Designing an antibody Fv against Helicobacter ThiS

The binder covers a largely hydrophobic patch of strands and loops on the sulfur carrier protein ThiS from Helicobacter, together with its glycine-rich C-terminal tail. All structures are computed, and whether a change strengthens, weakens or preserves binding is likewise calculated rather than measured.

Target: MQVRLNGKNISTQTTTLLHLLQEYKIDTKSIAVAINLEVIKRDKWDTHSLKEGDTIECLTFLGGG

Starting design: VH: EVQLQQSGPELEKPGASVKISCMASGYNFTLATINWVKQSNGKSLEWIGNIFPGLDYIRYNQKFKDKATLTVDKSSSTAYMQLKSLTSEDSAVYYCARQVELLDTGYYEVYWGQGTSVTVSS VL: DIVMTQSPATLSVTPGDRVSLSCRASQSIGNNLHWYQQKSHESPRLLIKYATESGIPSRFSGSGSGSDFTLSINSVEPEDVGVYYCQNIFQLPLTFGSGTKLEIK

Predicted structure:
Amino acid sequence: MQVRLNGKNISTQTTTLLHLLQEYKIDTKSIAVAINLEVIKRDKWDTHSLKEGDTIECLTFLGGG
Amino acid sequence: EVQLQQSGPELEKPGASVKISCMASGYNFTLATINWVKQSNGKSLEWIGNIFPGLDYIRYNQKFKDKATLTVDKSSSTAYMQLKSLTSEDSAVYYCARQVELLDTGYYEVYWGQGTSVTVSS
Amino acid sequence: DIVMTQSPATLSVTPGDRVSLSCRASQSIGNNLHWYQQKSHESPRLLIKYATESGIPSRFSGSGSGSDFTLSINSVEPEDVGVYYCQNIFQLPLTFGSGTKLEIK
């Protein structure tokens, strides 16, 4: 499936948000994740299903470390 | 186009409270962080705290946690900062600033409101 | 808290001069530093992000990492008058230096 992750078009075989973040080794400390302009709460990452064409943005909201 | 419109100048007595507004437009309010900054004597800058409206996630500088309260109204895309128990040391210009940082992209943008002057009379 | 120490406090220059403004962090912060410009009666403006990314206009550049940082202006213009701040973004609380005021002789 094709999705856009942090401004890049990518292909993935994963079907949940959490598995996608793990596949791309995203450092998940101190971030929020939005899919199609909607924030996905951390406790929902493991059950949120990805769809073809999703736009996924990892927002760093702590301002540094 | 991003705009942050802050509420007008405040003149208050010691012991009072004031609530400063920061009305945002031109972006998705839930996807950016609002920082609050105090500028004393026209020069000294201090970070007060921030709020991420998409999660209602709030962080304070410990120096200000008993002075300032940060809230948002998502329906009006407005952030608020309340300052309580005002003293002359609270006389300053207060800024809100929109911040967006995307992980691992180098993308960082910040836009500042025009500032709100608070004067606490003796 | 990470203390940001800026020097000099005031820098008086002639248009066309090449100048450097210093910022020192009390501990290593990697490249987690921004520079701001604040002109009189204006809000601060982000000038350099992540210590070394080019500013706008391009006469502004940043260098350094760890605990020692420099903002350079390769040919000062009269509109560059203002106060320049460095900001720690490595950890909370976010902290600013005391600023360097740039003046024209």

Numbering is sequential along each chain. Binder residues are marked VH or VL, and all others belong to the target. Each step alters the current lead, initially the starting design, and is compared with it.

The first step puts isoleucine in place of VH Leu55, a CDR-H2 residue resting against Val39 and Lys41. The predicted verdict is detrimental, so leucine stays. Isoleucine leaves both partners for Phe61, while VL Phe90 picks up Gly65. Branching nearer the backbone probably fits this spot less well.

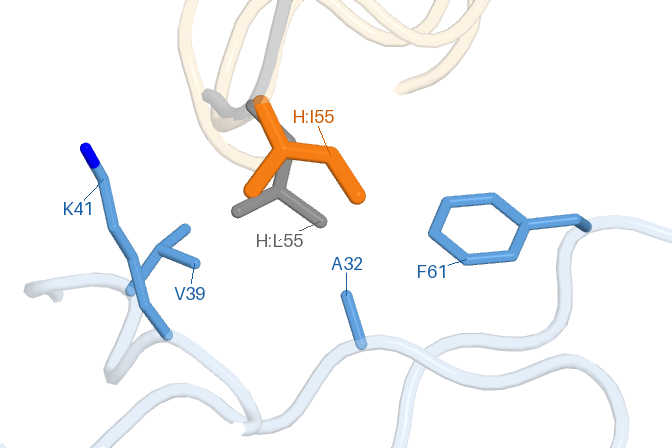
Isoleucine (orange) in place of VH Leu55 (gray), with the target's Ala32, Val39, Lys41 and Phe61 in blue. Each close-up shows one of several predicted models, with close polar atoms joined by dashes; the description keeps to bonds found in a majority of the models.

Next comes serine in place of VL Gln91, in CDR-L3, which has no lasting contact with the target. Predicted affinity holds level, and the lead is unchanged. Serine makes no stable contact either, so there is probably little to gain or lose.

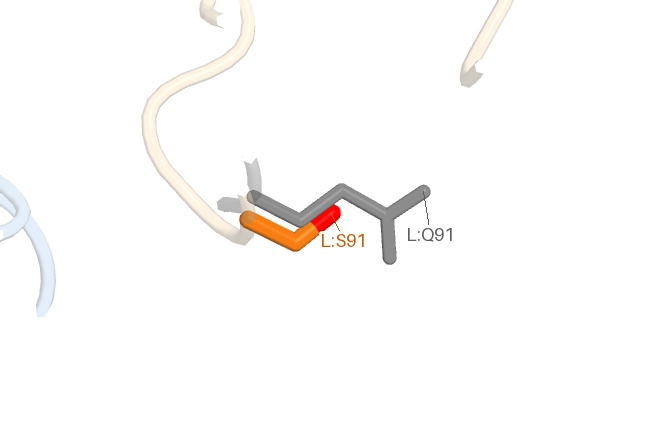
Serine in place of VL Gln91, with no target residue near enough to show.

VH Tyr57, in CDR-H2, lies against Phe61, and this step puts lysine in its place. Judged against the current lead, the variant is expected to bind about equally and is not kept. Lysine still meets Phe61, and VH Leu102 gains Glu57. Lysine's hydrocarbon stem may substitute adequately for the ring.

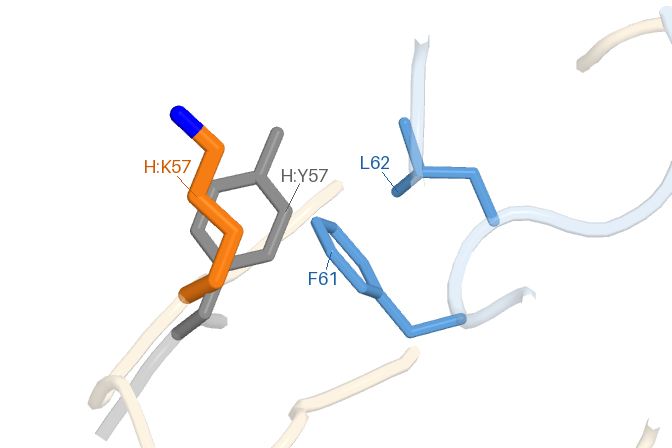
Lysine in place of VH Tyr57, beside Phe61 and Leu62.

Now tyrosine goes in place of VH Glu101, a CDR-H3 residue that leans on Thr60 and hydrogen-bonds with it backbone to backbone. What this does is sharply reduce predicted binding, so glutamate remains. The variant cannot be placed reliably on the target, leaving its contacts unknown. A bulky ring might disturb the backbone pairing, but that is conjecture.

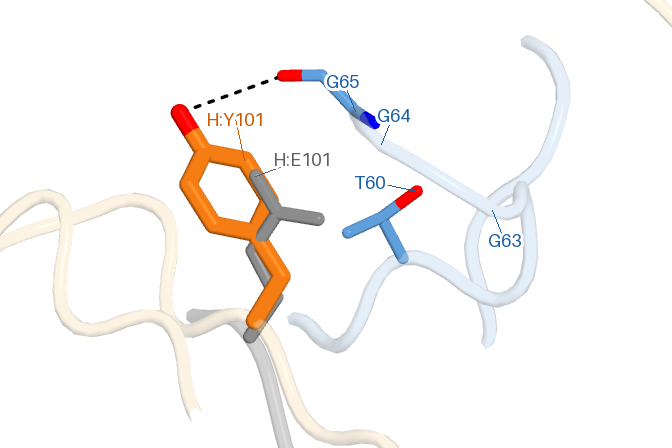
Tyrosine in place of VH Glu101, with Thr60, Gly63, Gly64 and Gly65.

The following step tries histidine in place of VL Phe90, which grazes Gly64 from CDR-L3. The change is computed to be inconsequential and is set aside. Histidine brushes Gly63 instead, and VH Leu102 gains Glu57. So slight a contact probably depends little on the type of ring.

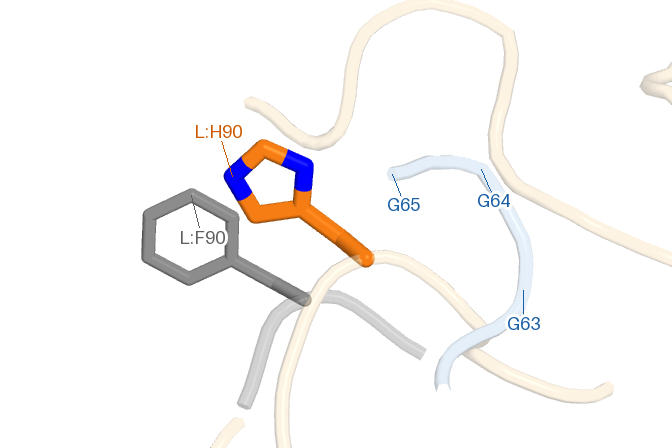
Histidine in place of VL Phe90, near Gly63, Gly64 and Gly65.

Its neighbor VL Ile89 shares a backbone hydrogen bond with Gly64. With valine in place of the isoleucine, predicted affinity rises, and this variant becomes the current lead. Valine lacks that bond and only skims Gly63, while VH Leu103 gains Ile26 and VH Leu31 loses Leu59. These contacts do not explain the gain, though a smaller side chain may give the tail room to settle.

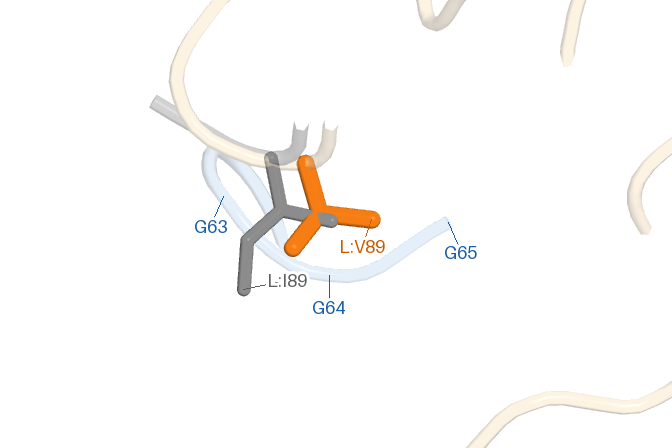
Valine in place of VL Ile89, near Gly63, Gly64 and Gly65.

In CDR-H1, leucine goes in place of VH Thr33, which lightly touches Phe61. Relative to the new lead, predicted binding is diminished, and threonine stays. Leucine sits more fully against Phe61 and VH Leu31 regains Leu59, but VH Asn28 loses a hydrogen bond to the Leu37 backbone and VH Leu103 loses Ile26. The extra bulk may push the partners out of alignment.

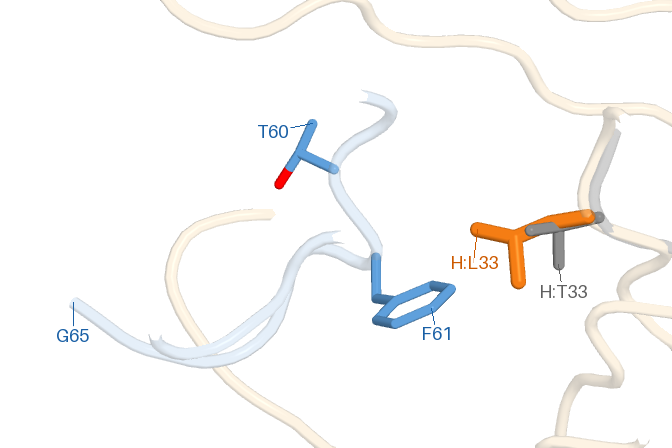
Leucine in place of VH Thr33, with Thr60, Phe61 and Gly65.

The next change is tyrosine in place of VL Phe90, which has no persistent target contact in the current lead. This leaves modelled binding essentially as it was and is not adopted. Tyrosine skirts Leu62, Gly63 and Gly64, and VL Val89 forms a backbone hydrogen bond with Gly63. As with histidine, the position seems tolerant of different rings.

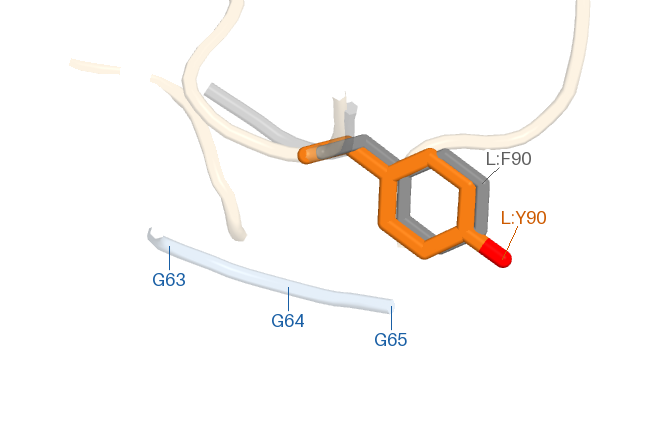
Tyrosine in place of VL Phe90, near Gly63, Gly64 and Gly65.

Isoleucine in place of VH Leu55 is now tried in the lead carrying VL Val89, where the leucine contacts Ala32, Val39 and Lys41. The calculation finds it detrimental, and leucine is retained. Isoleucine only grazes Val39 and Phe61, and the bond from VH Asn28 to Leu37 disappears. Two similar results suggest that shape matters here, since these side chains are isomers.

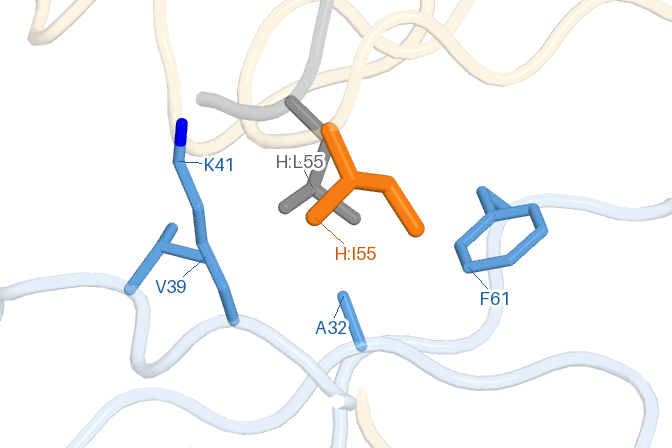
Isoleucine in place of VH Leu55, with Ala32, Val39, Lys41 and Phe61.

Then comes histidine in place of VH Asn35, a CDR-H1 residue with no regular target contact. The variant brings a predicted gain in affinity and takes over as lead, keeping VL Val89. Histidine just reaches Leu62, and VL Val89 bonds to the Gly63 backbone, although VH Asn28 loses its bond to Leu37. The ring may help seat Leu62. The Gly63 bond alone is an unlikely explanation, since it also appeared with VL Tyr90 without benefit.

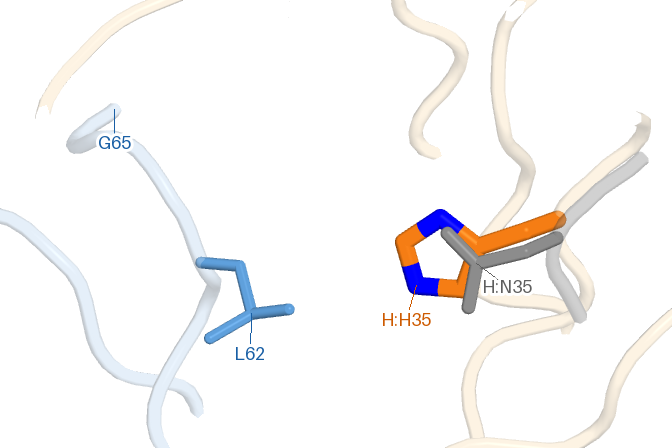
Histidine in place of VH Asn35, with Leu62 and Gly65.

Another CDR-H1 step puts leucine in place of VH Thr30, which brushes Val39. Compared with the current lead, it confers no appreciable change in predicted binding, so threonine stays. Leucine touches Val39 just as faintly, probably lying too far out to bury much surface.

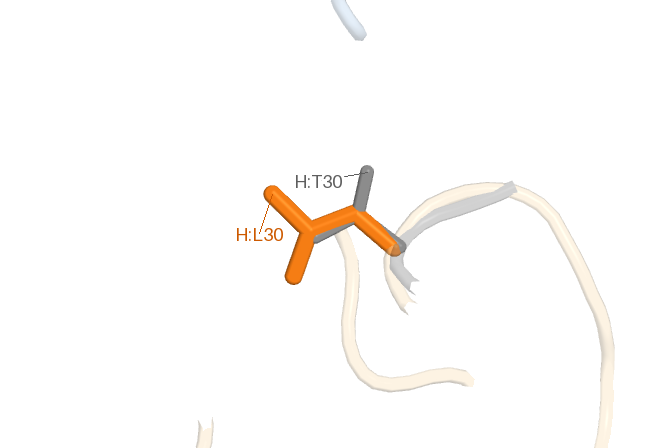
Leucine in place of VH Thr30, with no target residue near enough to show.

In CDR-H3, isoleucine goes in place of VH Asp104, which makes glancing contact with Asn6. The effect is a large drop in expected binding, and aspartate is kept. Isoleucine nevertheless settles against Leu5 and Asn6, and VH Leu31 gains Ala34 and Leu59. The added contacts leave the loss unexplained. Perhaps aspartate supports the loop's shape or suits a position exposed to water.

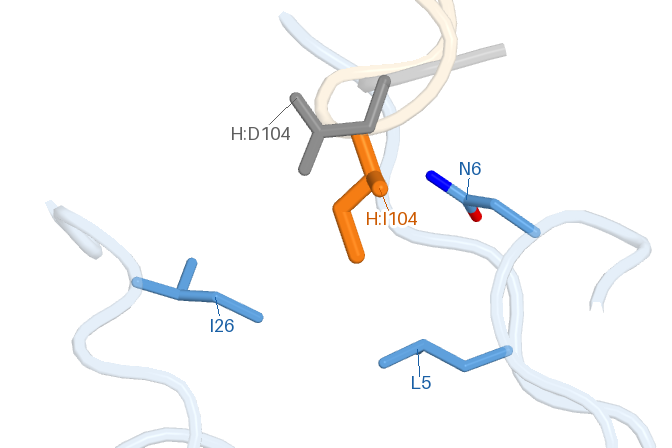
Isoleucine in place of VH Asp104, with Leu5, Asn6 and Ile26.

Next is lysine in place of VL Leu94, a CDR-L3 residue pressed against Leu62. The predicted verdict is strongly detrimental, so the lead stands. Lysine merely skims Leu62 and Gly63. VH Gln99 loses Leu62, VH Arg59 loses its hydrogen bond to that residue's backbone, and VH Glu101 no longer leans on Thr60. A charge beside the nonpolar Leu62 probably unsettles this whole stretch.

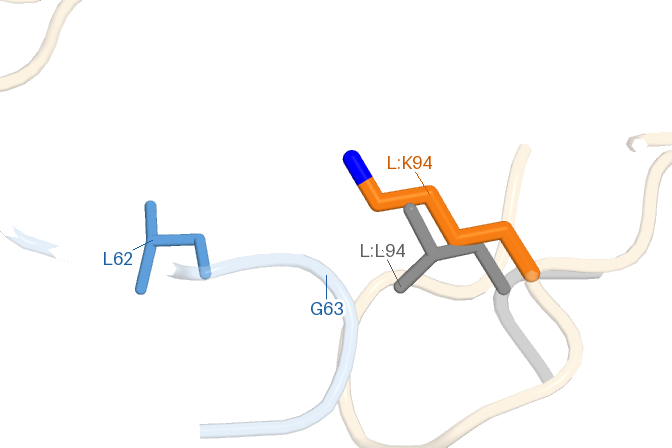
Lysine in place of VL Leu94, beside Leu62 and Gly63.

VH Phe52, in CDR-H2, spans Ala32, Val39, Leu59 and Phe61. With isoleucine in its place, computed affinity falls steeply, and phenylalanine remains. Isoleucine keeps only Phe61, and VH Tyr108 loses Leu62. Although still hydrophobic, it apparently lacks the breadth to cover this patch.

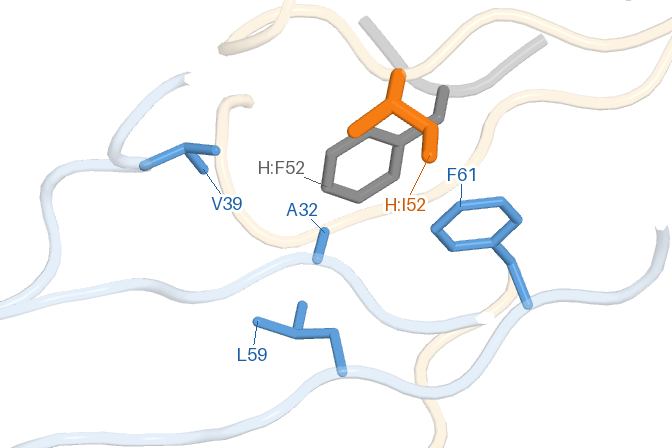
Isoleucine in place of VH Phe52, with Ala32, Val39, Leu59 and Phe61.

Methionine now goes in place of VH Leu102, which rests on Leu59 from CDR-H3. Against the current lead, predicted binding is about the same, and the change is not carried forward. Methionine shifts to Glu57 while VH Leu31 takes up Leu59, which may compensate.

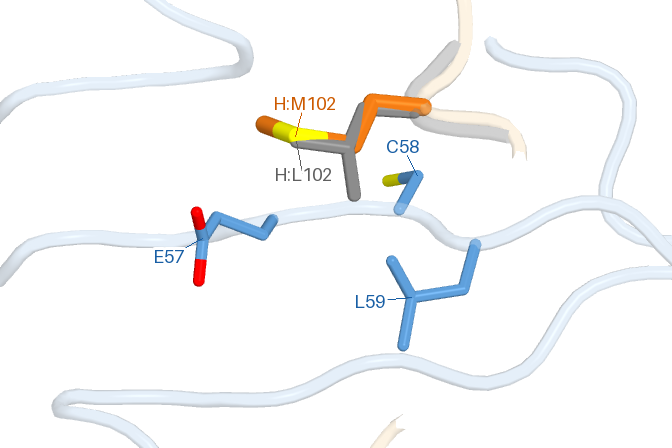
Methionine in place of VH Leu102, along Glu57, Cys58 and Leu59.

This step puts glutamine in place of VH Leu55, which sits against Val39 and Lys41. That greatly weakens predicted binding, so leucine stays. Glutamine keeps both contacts and hydrogen-bonds to the backbone of Ile40 and Arg42, while the VH Glu101 backbone gains a bond to Thr60. However, VH Arg59 and VH Gln99 lose Leu62, and VL Val89 loses its bond to Gly63. Burying an amide costs contact with water, and satisfying it may pull the binder off the tail. Together with isoleucine, this suggests that the site prefers both leucine's shape and its nonpolar character.

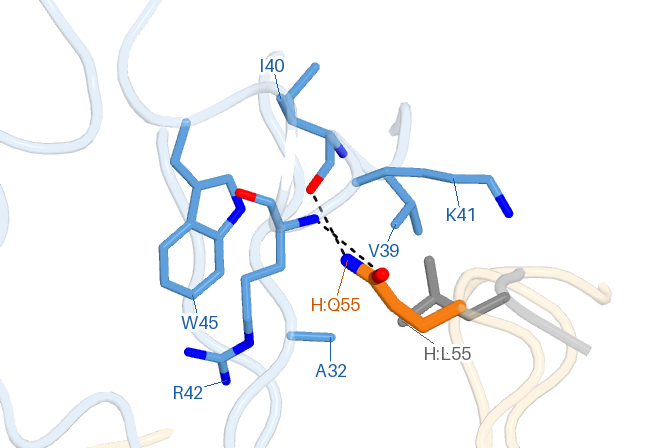
Glutamine in place of VH Leu55, with Ala32, Val39, Ile40, Lys41, Arg42 and Trp45.

The best design overall carries valine in place of VL Ile89 and histidine in place of VH Asn35. It is predicted to bind far better than the starting design, and its interface is modelled with confidence.

Final design: VH: EVQLQQSGPELEKPGASVKISCMASGYNFTLATIHWVKQSNGKSLEWIGNIFPGLDYIRYNQKFKDKATLTVDKSSSTAYMQLKSLTSEDSAVYYCARQVELLDTGYYEVYWGQGTSVTVSS VL: DIVMTQSPATLSVTPGDRVSLSCRASQSIGNNLHWYQQKSHESPRLLIKYATESGIPSRFSGSGSGSDFTLSINSVEPEDVGVYYCQNVFQLPLTFGSGTKLEIK

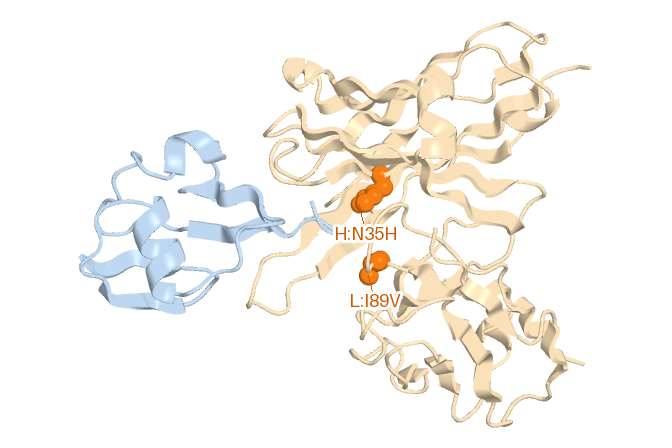
The whole final complex, with the target pale blue, the binder pale orange, and the changed side chains VH His35 and VL Val89 as orange spheres.

On this target, the predictions favor a broad aromatic ring at VH position 52, covering Ala32, Val39, Leu59 and Phe61, and leucine at VH position 55, against Val39 and Lys41. VH Glu101 and VH Leu103 pair backbone to backbone with Thr60 and Cys58, and aspartate is preferred to isoleucine next door at VH position 104. At the tail, the predictions favor enclosing Leu62 with nonpolar VL Leu94, the compact VL Val89, VH Gln99 and VH Tyr108, with VH His35 nearby. Glycines offer only backbone, which VH Arg59, VH Tyr57 and VL Val89 engage through hydrogen bonds.

VH positions 30, 57 and 102 and VL positions 90 and 91 tolerate the changes tried. The predictions argue against lysine at VL position 94, isoleucine at VH position 52, isoleucine or glutamine at VH position 55, and the extra bulk of leucine at VH position 33 or tyrosine at VH position 101. New contacts deserve caution whenever they come at the expense of the hold on the hydrophobic patch or the tail.